The starting design was a nanobody (VHH) set against a DUF469 domain-containing protein from Gammaproteobacteria, where it lay across several strands and the neighbouring loops.

Target sequence: MAVQRNARQRKKMHLGEYQELGFLIKFSFAENTGIDQIDETVDRFIDEVIKPNGLALEANGYLNWEGLVCLEKLGKCDESHRQLVKTWLENNGLQNVQVSELFDIWWDYPAQV

Starting nanobody: QGQLVESGGGLVQPGGSLRLSCADAGSNSILISMAWYRQAPGKERELVARITFTGRAKYADFVKGRFTISRDNAKSTLYLQMNSLKPEDTAMYYCARRVFEGGEVLEYWGQGTRVTVSA

Computed backbone of the complex, before any changes:
């Protein structure tokens, strides 16, 4: 049986219209890429894709990067965001590009240790 | 290696205030969500508040507007302003940061700072 909740309960729990969806990313720089080139590329990724599309990026890495893409404000990423991010990374020389399925960033992480 | 170091805990009377700080020493990650958790003796650790790197915050229901999470990304420091403290807020408070590794979402925890609220 599905639990019915009013709007106030949904807002507090980030459910329904207050659900937030994002996706994980992975990508790698070629071996011997210098830190200045890494920083420049990540900055371009943020300036050309993340910010203009109202997205937010949370990531860590040096040559091998992993992170989460979500909306900067309340809302849900969609398939177009996944494709936009994947395409940019592939077109800008990044290797081993992976983009996960959409998931609920509050309740449904793809994996936890 | 990033090391989380909490501070600002102490003994206060009901109705008092404390400001917790968490320094993320040695970390090069500046675009990472962070959180405060607490654990009272004999209870499970529970989320108090979470803040994204963009400043959006979520609070547990028991906070009821009494606590404010904030961060200073330039100083790699996370804060928790706690007002109108109650005896039930007595707990160890832990700072946590998110880490992405091997396709997994993990959290790295500090050692905690103790908050005691009693007359």
């Amino acid at each position: 049986m599905a639990v019915q909740r009013n709007a106030r309960q949904r807002k507090k729990m980030h459910l329904g219209e207050y659900q937030e969806l994002g996706f994980l990313i992975k990508f790698s720089f070629a071996e011997n890429t210098g830190i200045d080139q890494i920083d420049e590329t990540v900055d371009r990724f943020i300036d050309e894709v993340i910010k203009p599309n109202g997205l937010a990026l949370e990531a860590n890495g040096y040559l091998n990067w992993e992170g989460l893409v979500c909306l900067e404000k309340l809302g849900k990423c969609d398939e177009s965001h996944r494709q936009l991010v994947k395409t940019w990374l592939e077109n800008n020389g990044l290797q081993n590009v992976q983009v996960s399925e959409l998931f609920d960033i509050w309740w449904d992480y793809p994996a936890q240790v | 290696q990033g090391q989380l170091v909490e501070s600002g805990g102490g003994l206060v009377q009901p109705g008092g205030s404390l400001r917790l700080s968490c320094a993320d020493a040695g970390s090069n990650s500046i675009l990472i969500s962070m959180a405060w958790y607490r654990q009272a003796p004999g209870k499970e650790r529970e989320l108090v508040a979470r803040i994204t790197f963009t400043g959006r915050a979520k609070y547990a229901d028991f906070v009821k507007g009494r606590f404010t999470i904030s961060r200073d990304n330039a100083k790699s420091t996370l804060y928790l302003q706690m007002n109108s403290l109650k005896p039930e807020d007595t707990a160890m408070y832990y700072c946590a940061r998110r880490v992405f590794e091997g396709g997994e979402v993990l959290e790295y925890w500090g050692q905690g700072t103790r908050v005691t609220v009693s007359a």

All structures and binding outcomes here are predictions, with no experimental measurements behind them. Residues are numbered sequentially along each chain, not by an antibody scheme.

On the strands, target E58 was a meeting point for all three binder CDRs: I32, F53 and F100 packed against it, S33 hydrogen-bonded to it, and R98 formed a salt bridge. In CDR3, F100 also reached target L24 and L68, the backbones of G102 and G103 hydrogen-bonded to target E66, and V105 rested on target L24 and Y109. Along the target's loops, binder R56 paired with E20, binder K58 lay against W106, and D61 of the binder's framework paired with K12.

## Step 1: G103D

Computed binding went down with G103D in CDR3. The glycine's backbone had hydrogen-bonded to target E66, whereas the variant could not be placed reliably. A side chain may have crowded this turn or altered its shape, and a negative charge near E66 probably did not help.

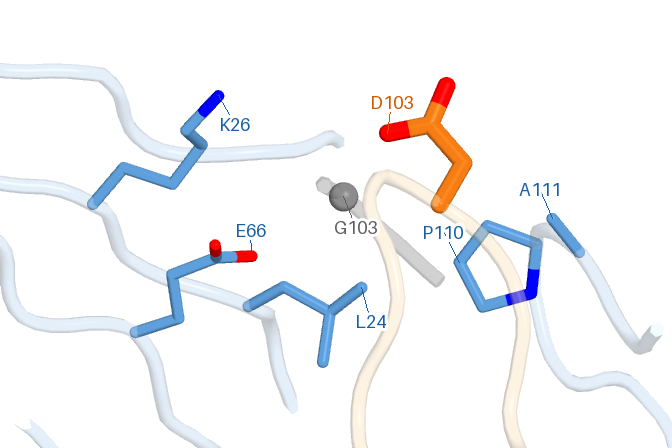
G103D laid onto the parent's pose, with the old residue in gray, the new one in orange and target L24, K26, E66, P110 and A111 in blue. These views use one predicted model apiece and draw its polar contacts as dashes; some don't hold up in repeat predictions, and the text doesn't count them.

## Step 2: S33V

The predicted effect of S33V in CDR1 was negative, so the starting design remained the parent. Serine had hydrogen-bonded to target E58 through both backbone and side chain. Valine is bulkier and has no hydroxyl to offer a carboxylate, a plausible cause, although the variant gave no dependable pose in which to check it.

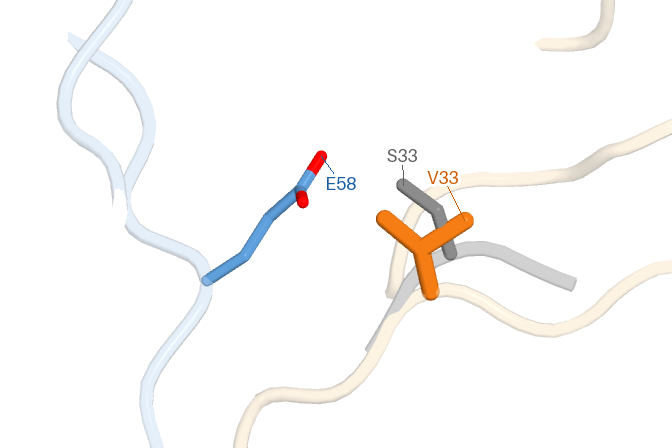
S33V beside target E58.

## Step 3: L31V

Predicted affinity rose sharply with L31V in CDR1, and this variant became the parent. The residue itself made little contact in either form: leucine grazed target L57, E58 and A59, and valine only brushed L68.

The binder as a whole shifted, however. Its N28 gained a backbone hydrogen bond to target N60, and its I30 settled against target E58 and N60. In exchange, binder S33 lost its hydrogen bonds to E58, and binder F53 left target L57. The shorter side chain seems to have acted indirectly, perhaps by letting CDR1 seat differently along the strands.

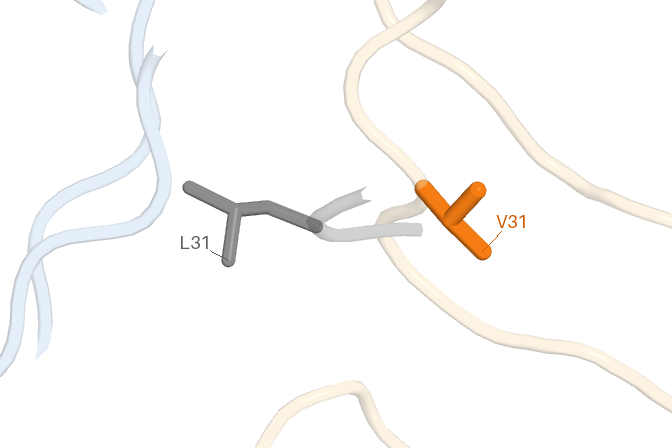
L31V with the old binder laid onto the new pose and no target residue near enough to be drawn.

## Step 4: F100L

F100L in CDR3 lowered computed binding and was set aside. In the new parent, the phenylalanine lay against target L24, K26, E66 and V113. Leucine kept L24 and E66 and picked up G67, but lost K26 and V113. Hydrophobic character alone was apparently not enough, as the broad ring spanned parts of this surface that leucine did not.

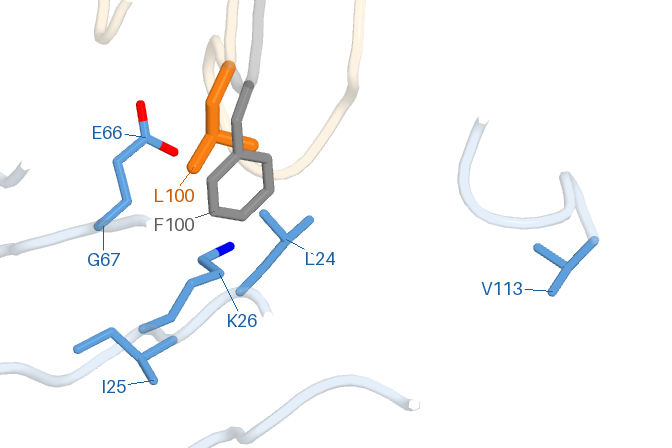
F100L among target L24, I25, K26, E66, G67 and V113.

## Step 5: F53L

With F53L in CDR2, predicted affinity fell steeply. The ring had covered target E58, L68 and C70, and the leucine variant had no well-defined binding position. A flat aromatic face probably suited this partly hydrophobic strand surface better than a shorter, branched side chain.

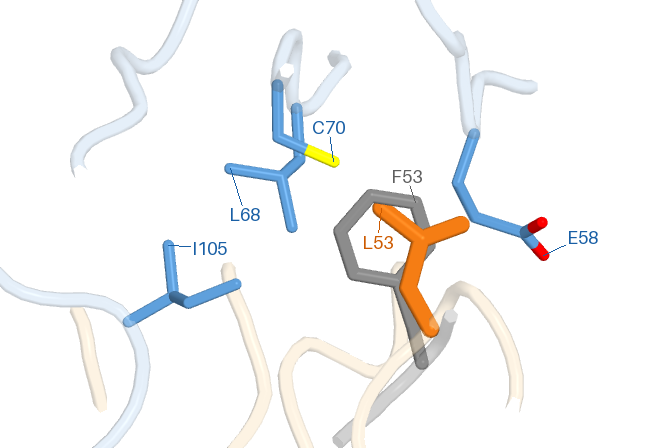
F53L with target E58, L68, C70 and I105.

## Step 6: G103L

G103L had a strongly negative predicted effect. The parent retained the backbone hydrogen bond from this glycine to target E66, while the variant's placement was uncertain. Both a charged and a nonpolar replacement had now fared worse, which suggested that the turn needed glycine's small size or backbone freedom.

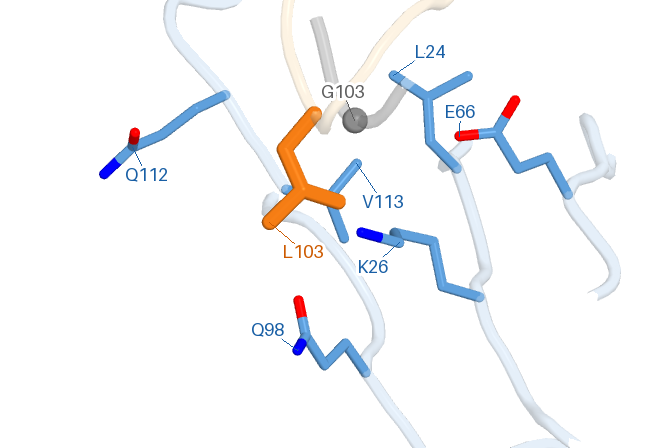
G103L laid onto the parent's pose, near target L24, K26, E66, Q98, Q112 and V113.

## Step 7: V105N

Computed binding dropped a long way when CDR3 took the change V105N. Valine had nestled against the rings of target Y109 and P110, and no trustworthy pose emerged with asparagine. An amide is costly to withdraw from water, and this largely nonpolar contact likely offered it little in return.

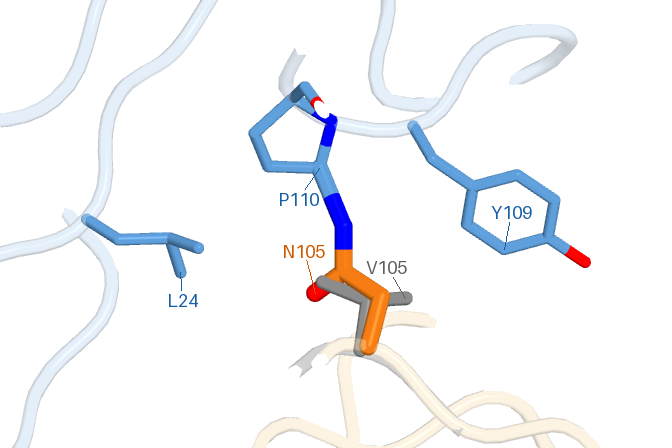
V105N next to target L24, Y109 and P110.

## Step 8: R56L

R56L in CDR2 brought a large fall in predicted affinity. Arginine had both lain against target E20 and formed a salt bridge with it. The variant could not be positioned with confidence, but leucine has neither the charge nor the reach for that pairing, which may explain the loss.

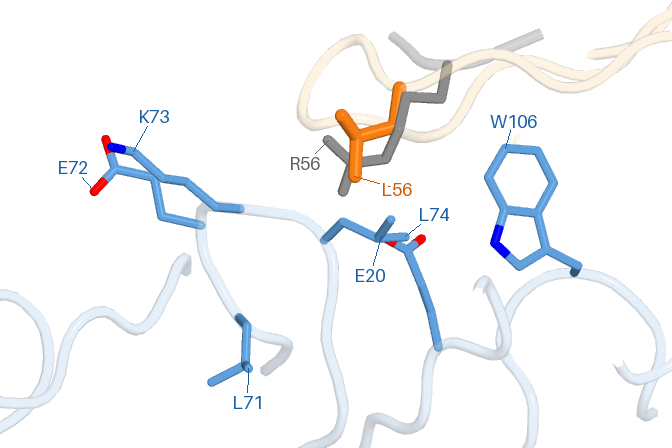
R56L with target E20, L71, E72, K73, L74 and W106.

## Step 9: E107V

The predicted effect of E107V in CDR3 was also strongly negative. Glutamate had packed against target Y109 and made a backbone hydrogen bond to it, whereas valine held no consistent target contact. Farther away, binder K58 lost its contact with target W107. The branched residue may have disturbed the base of CDR3 and loosened the fit along this target loop.

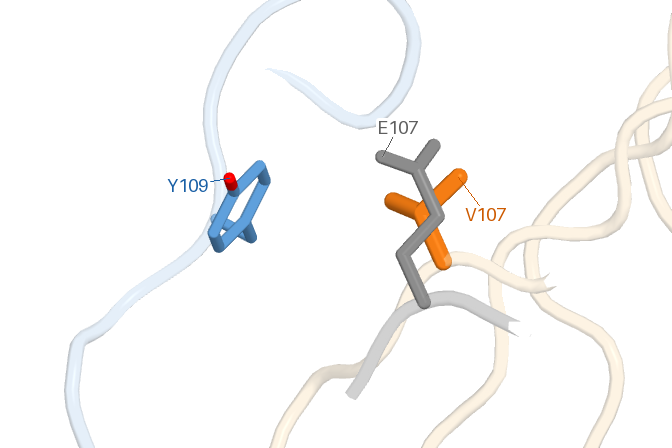
E107V beside target Y109.

## Step 10: F53Y

Predicted affinity fell with F53Y. Tyrosine preserved the packing on target E58, L68 and C70 and added a hydrogen bond to the backbone of target A56, so the contacts did not explain the decline. Accommodating the hydroxyl may have cost more than its bond returned.

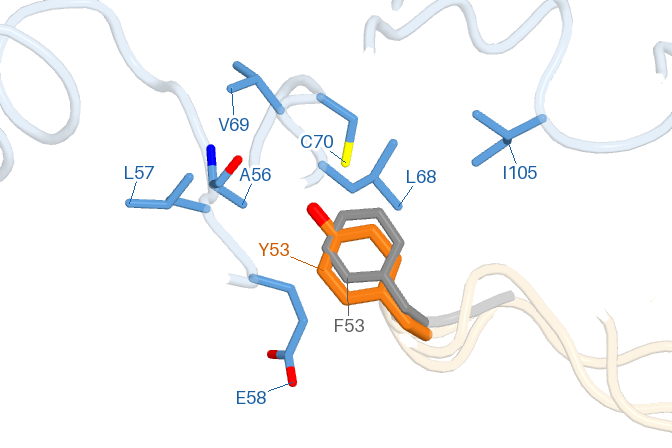
F53Y among target residues including A56, E58, L68 and C70.

## Step 11: F100R

F100R sent computed binding far down, leaving L31V as the only change carried so far. Phenylalanine had spanned target L24, K26, E66 and V113, while arginine gave no reliable arrangement, despite the prospect of pairing with E66. Together with the leucine result, this pointed to a preference for a broad, uncharged ring.

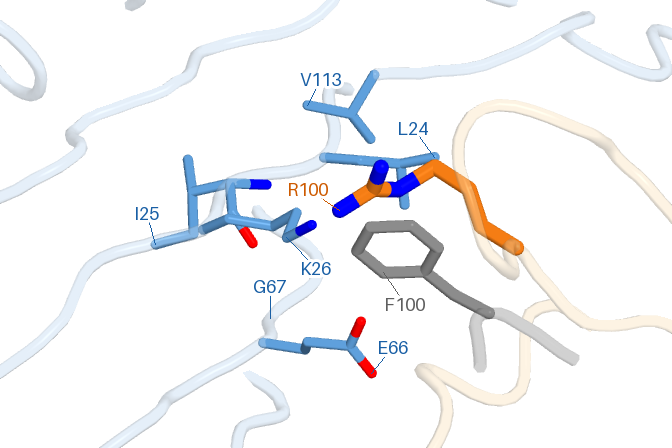
F100R laid onto the parent's pose, with target residues including L24, K26, E66 and V113.

## Step 12: I30V

Computed binding went up with I30V in CDR1, making I30V/L31V the parent. Both side chains touched target E58, A59 and E66, but valine traded N60 for G67. Binder F53 also regained its contact with target L57. Trimming one carbon may have let CDR1 and CDR2 sit more snugly on the strands together.

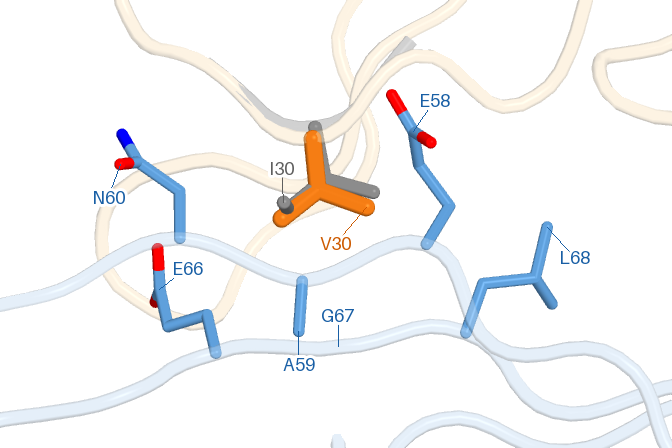
I30V with target E58, A59, N60, E66, G67 and L68.

## Step 13: V30T

V30T left predicted affinity about level, and the parent kept valine. Threonine, similar in shape, stayed against target E58 and G67, lost A59, and replaced the packing on E66 with a hydrogen bond to its backbone. The new polar contact may have roughly offset the lost packing.

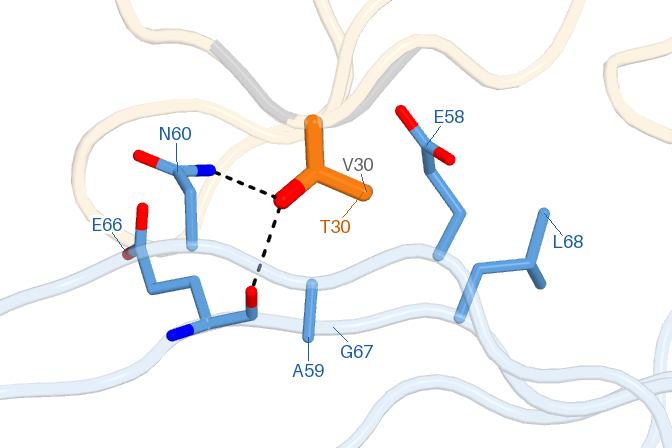
V30T with target E58, A59, N60, E66, G67 and L68.

## Step 14: V105I

The predicted effect of V105I was essentially neutral, and the change was not kept. Isoleucine retained valine's contacts with target Y109 and P110 and extended to L24. Set beside the asparagine result, this suggested that nonpolar character mattered more here than a little extra reach.

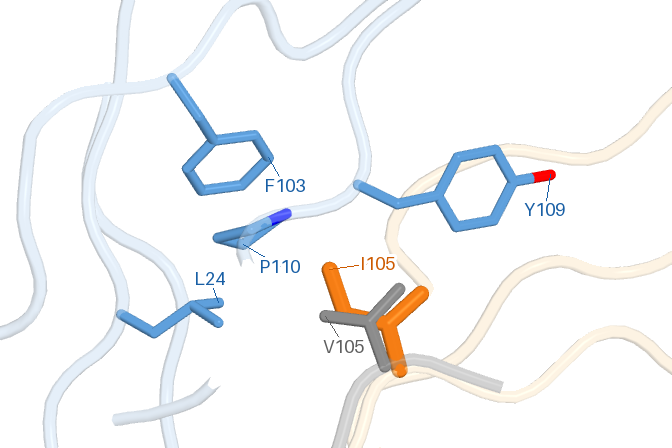
V105I near target L24, F103, Y109 and P110.

## Step 15: N28Q

Computed binding held about steady with N28Q in CDR1, so asparagine stayed. Both residues hydrogen-bonded to target N60 through their own backbone, which is presumably why lengthening the side chain made little difference.

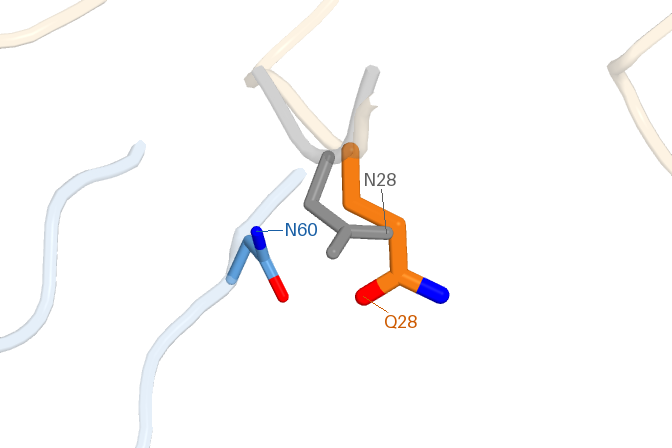
N28Q beside target N60.

## Step 16: R56W

With R56W, predicted affinity fell heavily. In this parent, arginine lay against target E20, K73 and W106, formed the salt bridge with E20 and hydrogen-bonded to the backbone of E72. The tryptophan variant lacked a credible pose. Since neither leucine nor a large aromatic could stand in, the site probably depended on arginine's charged, hydrogen-bonding tip and flexible stem.

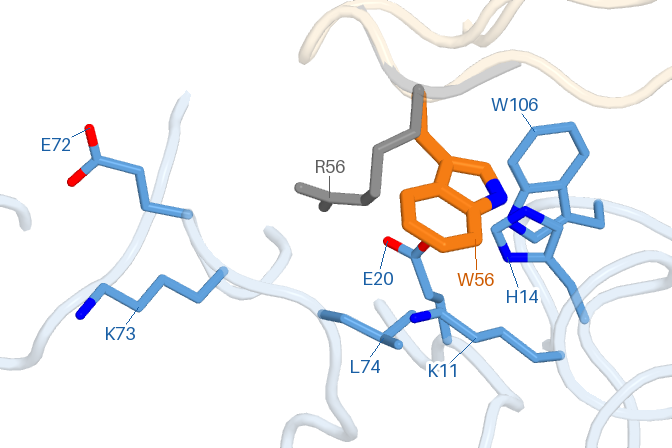
R56W laid onto the parent's pose, with target residues including H14, E20, E72, K73 and W106.

## Step 17: T52L

T52L in CDR2 had a positive predicted effect and was carried forward. Threonine and leucine both packed against target I105 and W106, so no new partner accounted for the gain. The larger, wholly nonpolar side chain likely matched this hydrophobic pair more closely.

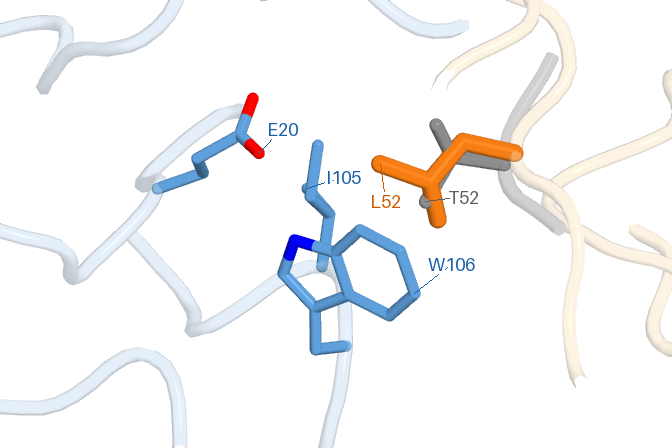
T52L with target E20, I105 and W106.

## The resulting design

The best design overall was I30V/L31V/T52L. Its computed binding was far above that of the start, and its interface was predicted with confidence.

Final nanobody: QGQLVESGGGLVQPGGSLRLSCADAGSNSVVISMAWYRQAPGKERELVARILFTGRAKYADFVKGRFTISRDNAKSTLYLQMNSLKPEDTAMYYCARRVFEGGEVLEYWGQGTRVTVSA

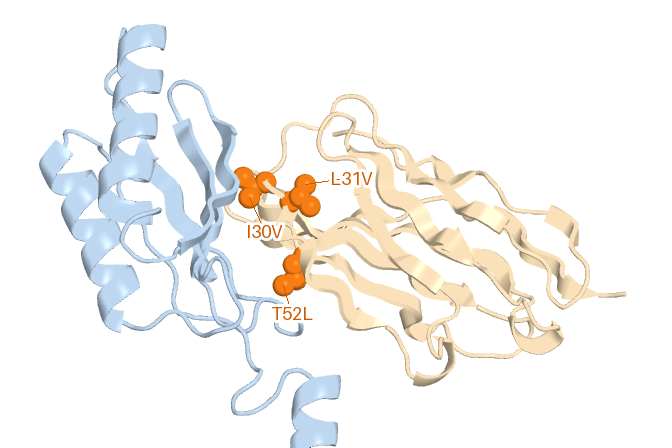
The whole final complex, with the target in pale blue, the binder in pale orange and the side chains of I30V/L31V/T52L as orange spheres.

On the target's strands, the predictions favored two binder phenylalanines: F53 over target A56, L57, E58, L68 and C70, and F100 over L24, K26, E66 and V113. Beside them, they favored compact CDR1 side chains. Valine beat leucine at binder position 31, apparently through the seating of the loop, and valine or threonine suited position 30. Position 28 bonded through its backbone and accepted either asparagine or glutamine, whereas the backbone bond from position 103 to target E66 was best served by glycine.

On the target's loops, the predictions favored arginine at binder position 56, facing target E20 and the backbone of L71 and E72. They preferred leucine at binder position 52, against target I105 and W106, and valine or isoleucine at binder position 105, near target P110. Binder E107 was also worth keeping, although its earlier contact with target Y109 was not among those of the final interface.

The changes to avoid, by these predictions, were shrinking either phenylalanine or making it more polar, adding a side chain at G103, putting asparagine in place of V105, and trading R56 or E107 for a hydrophobic residue. In the starting pose, valine in place of binder S33 was disfavored too. An added hydrogen bond or contact did not by itself raise predicted affinity; the gains came from modest changes to aliphatic side chains, with the aromatic and charged anchors left in place.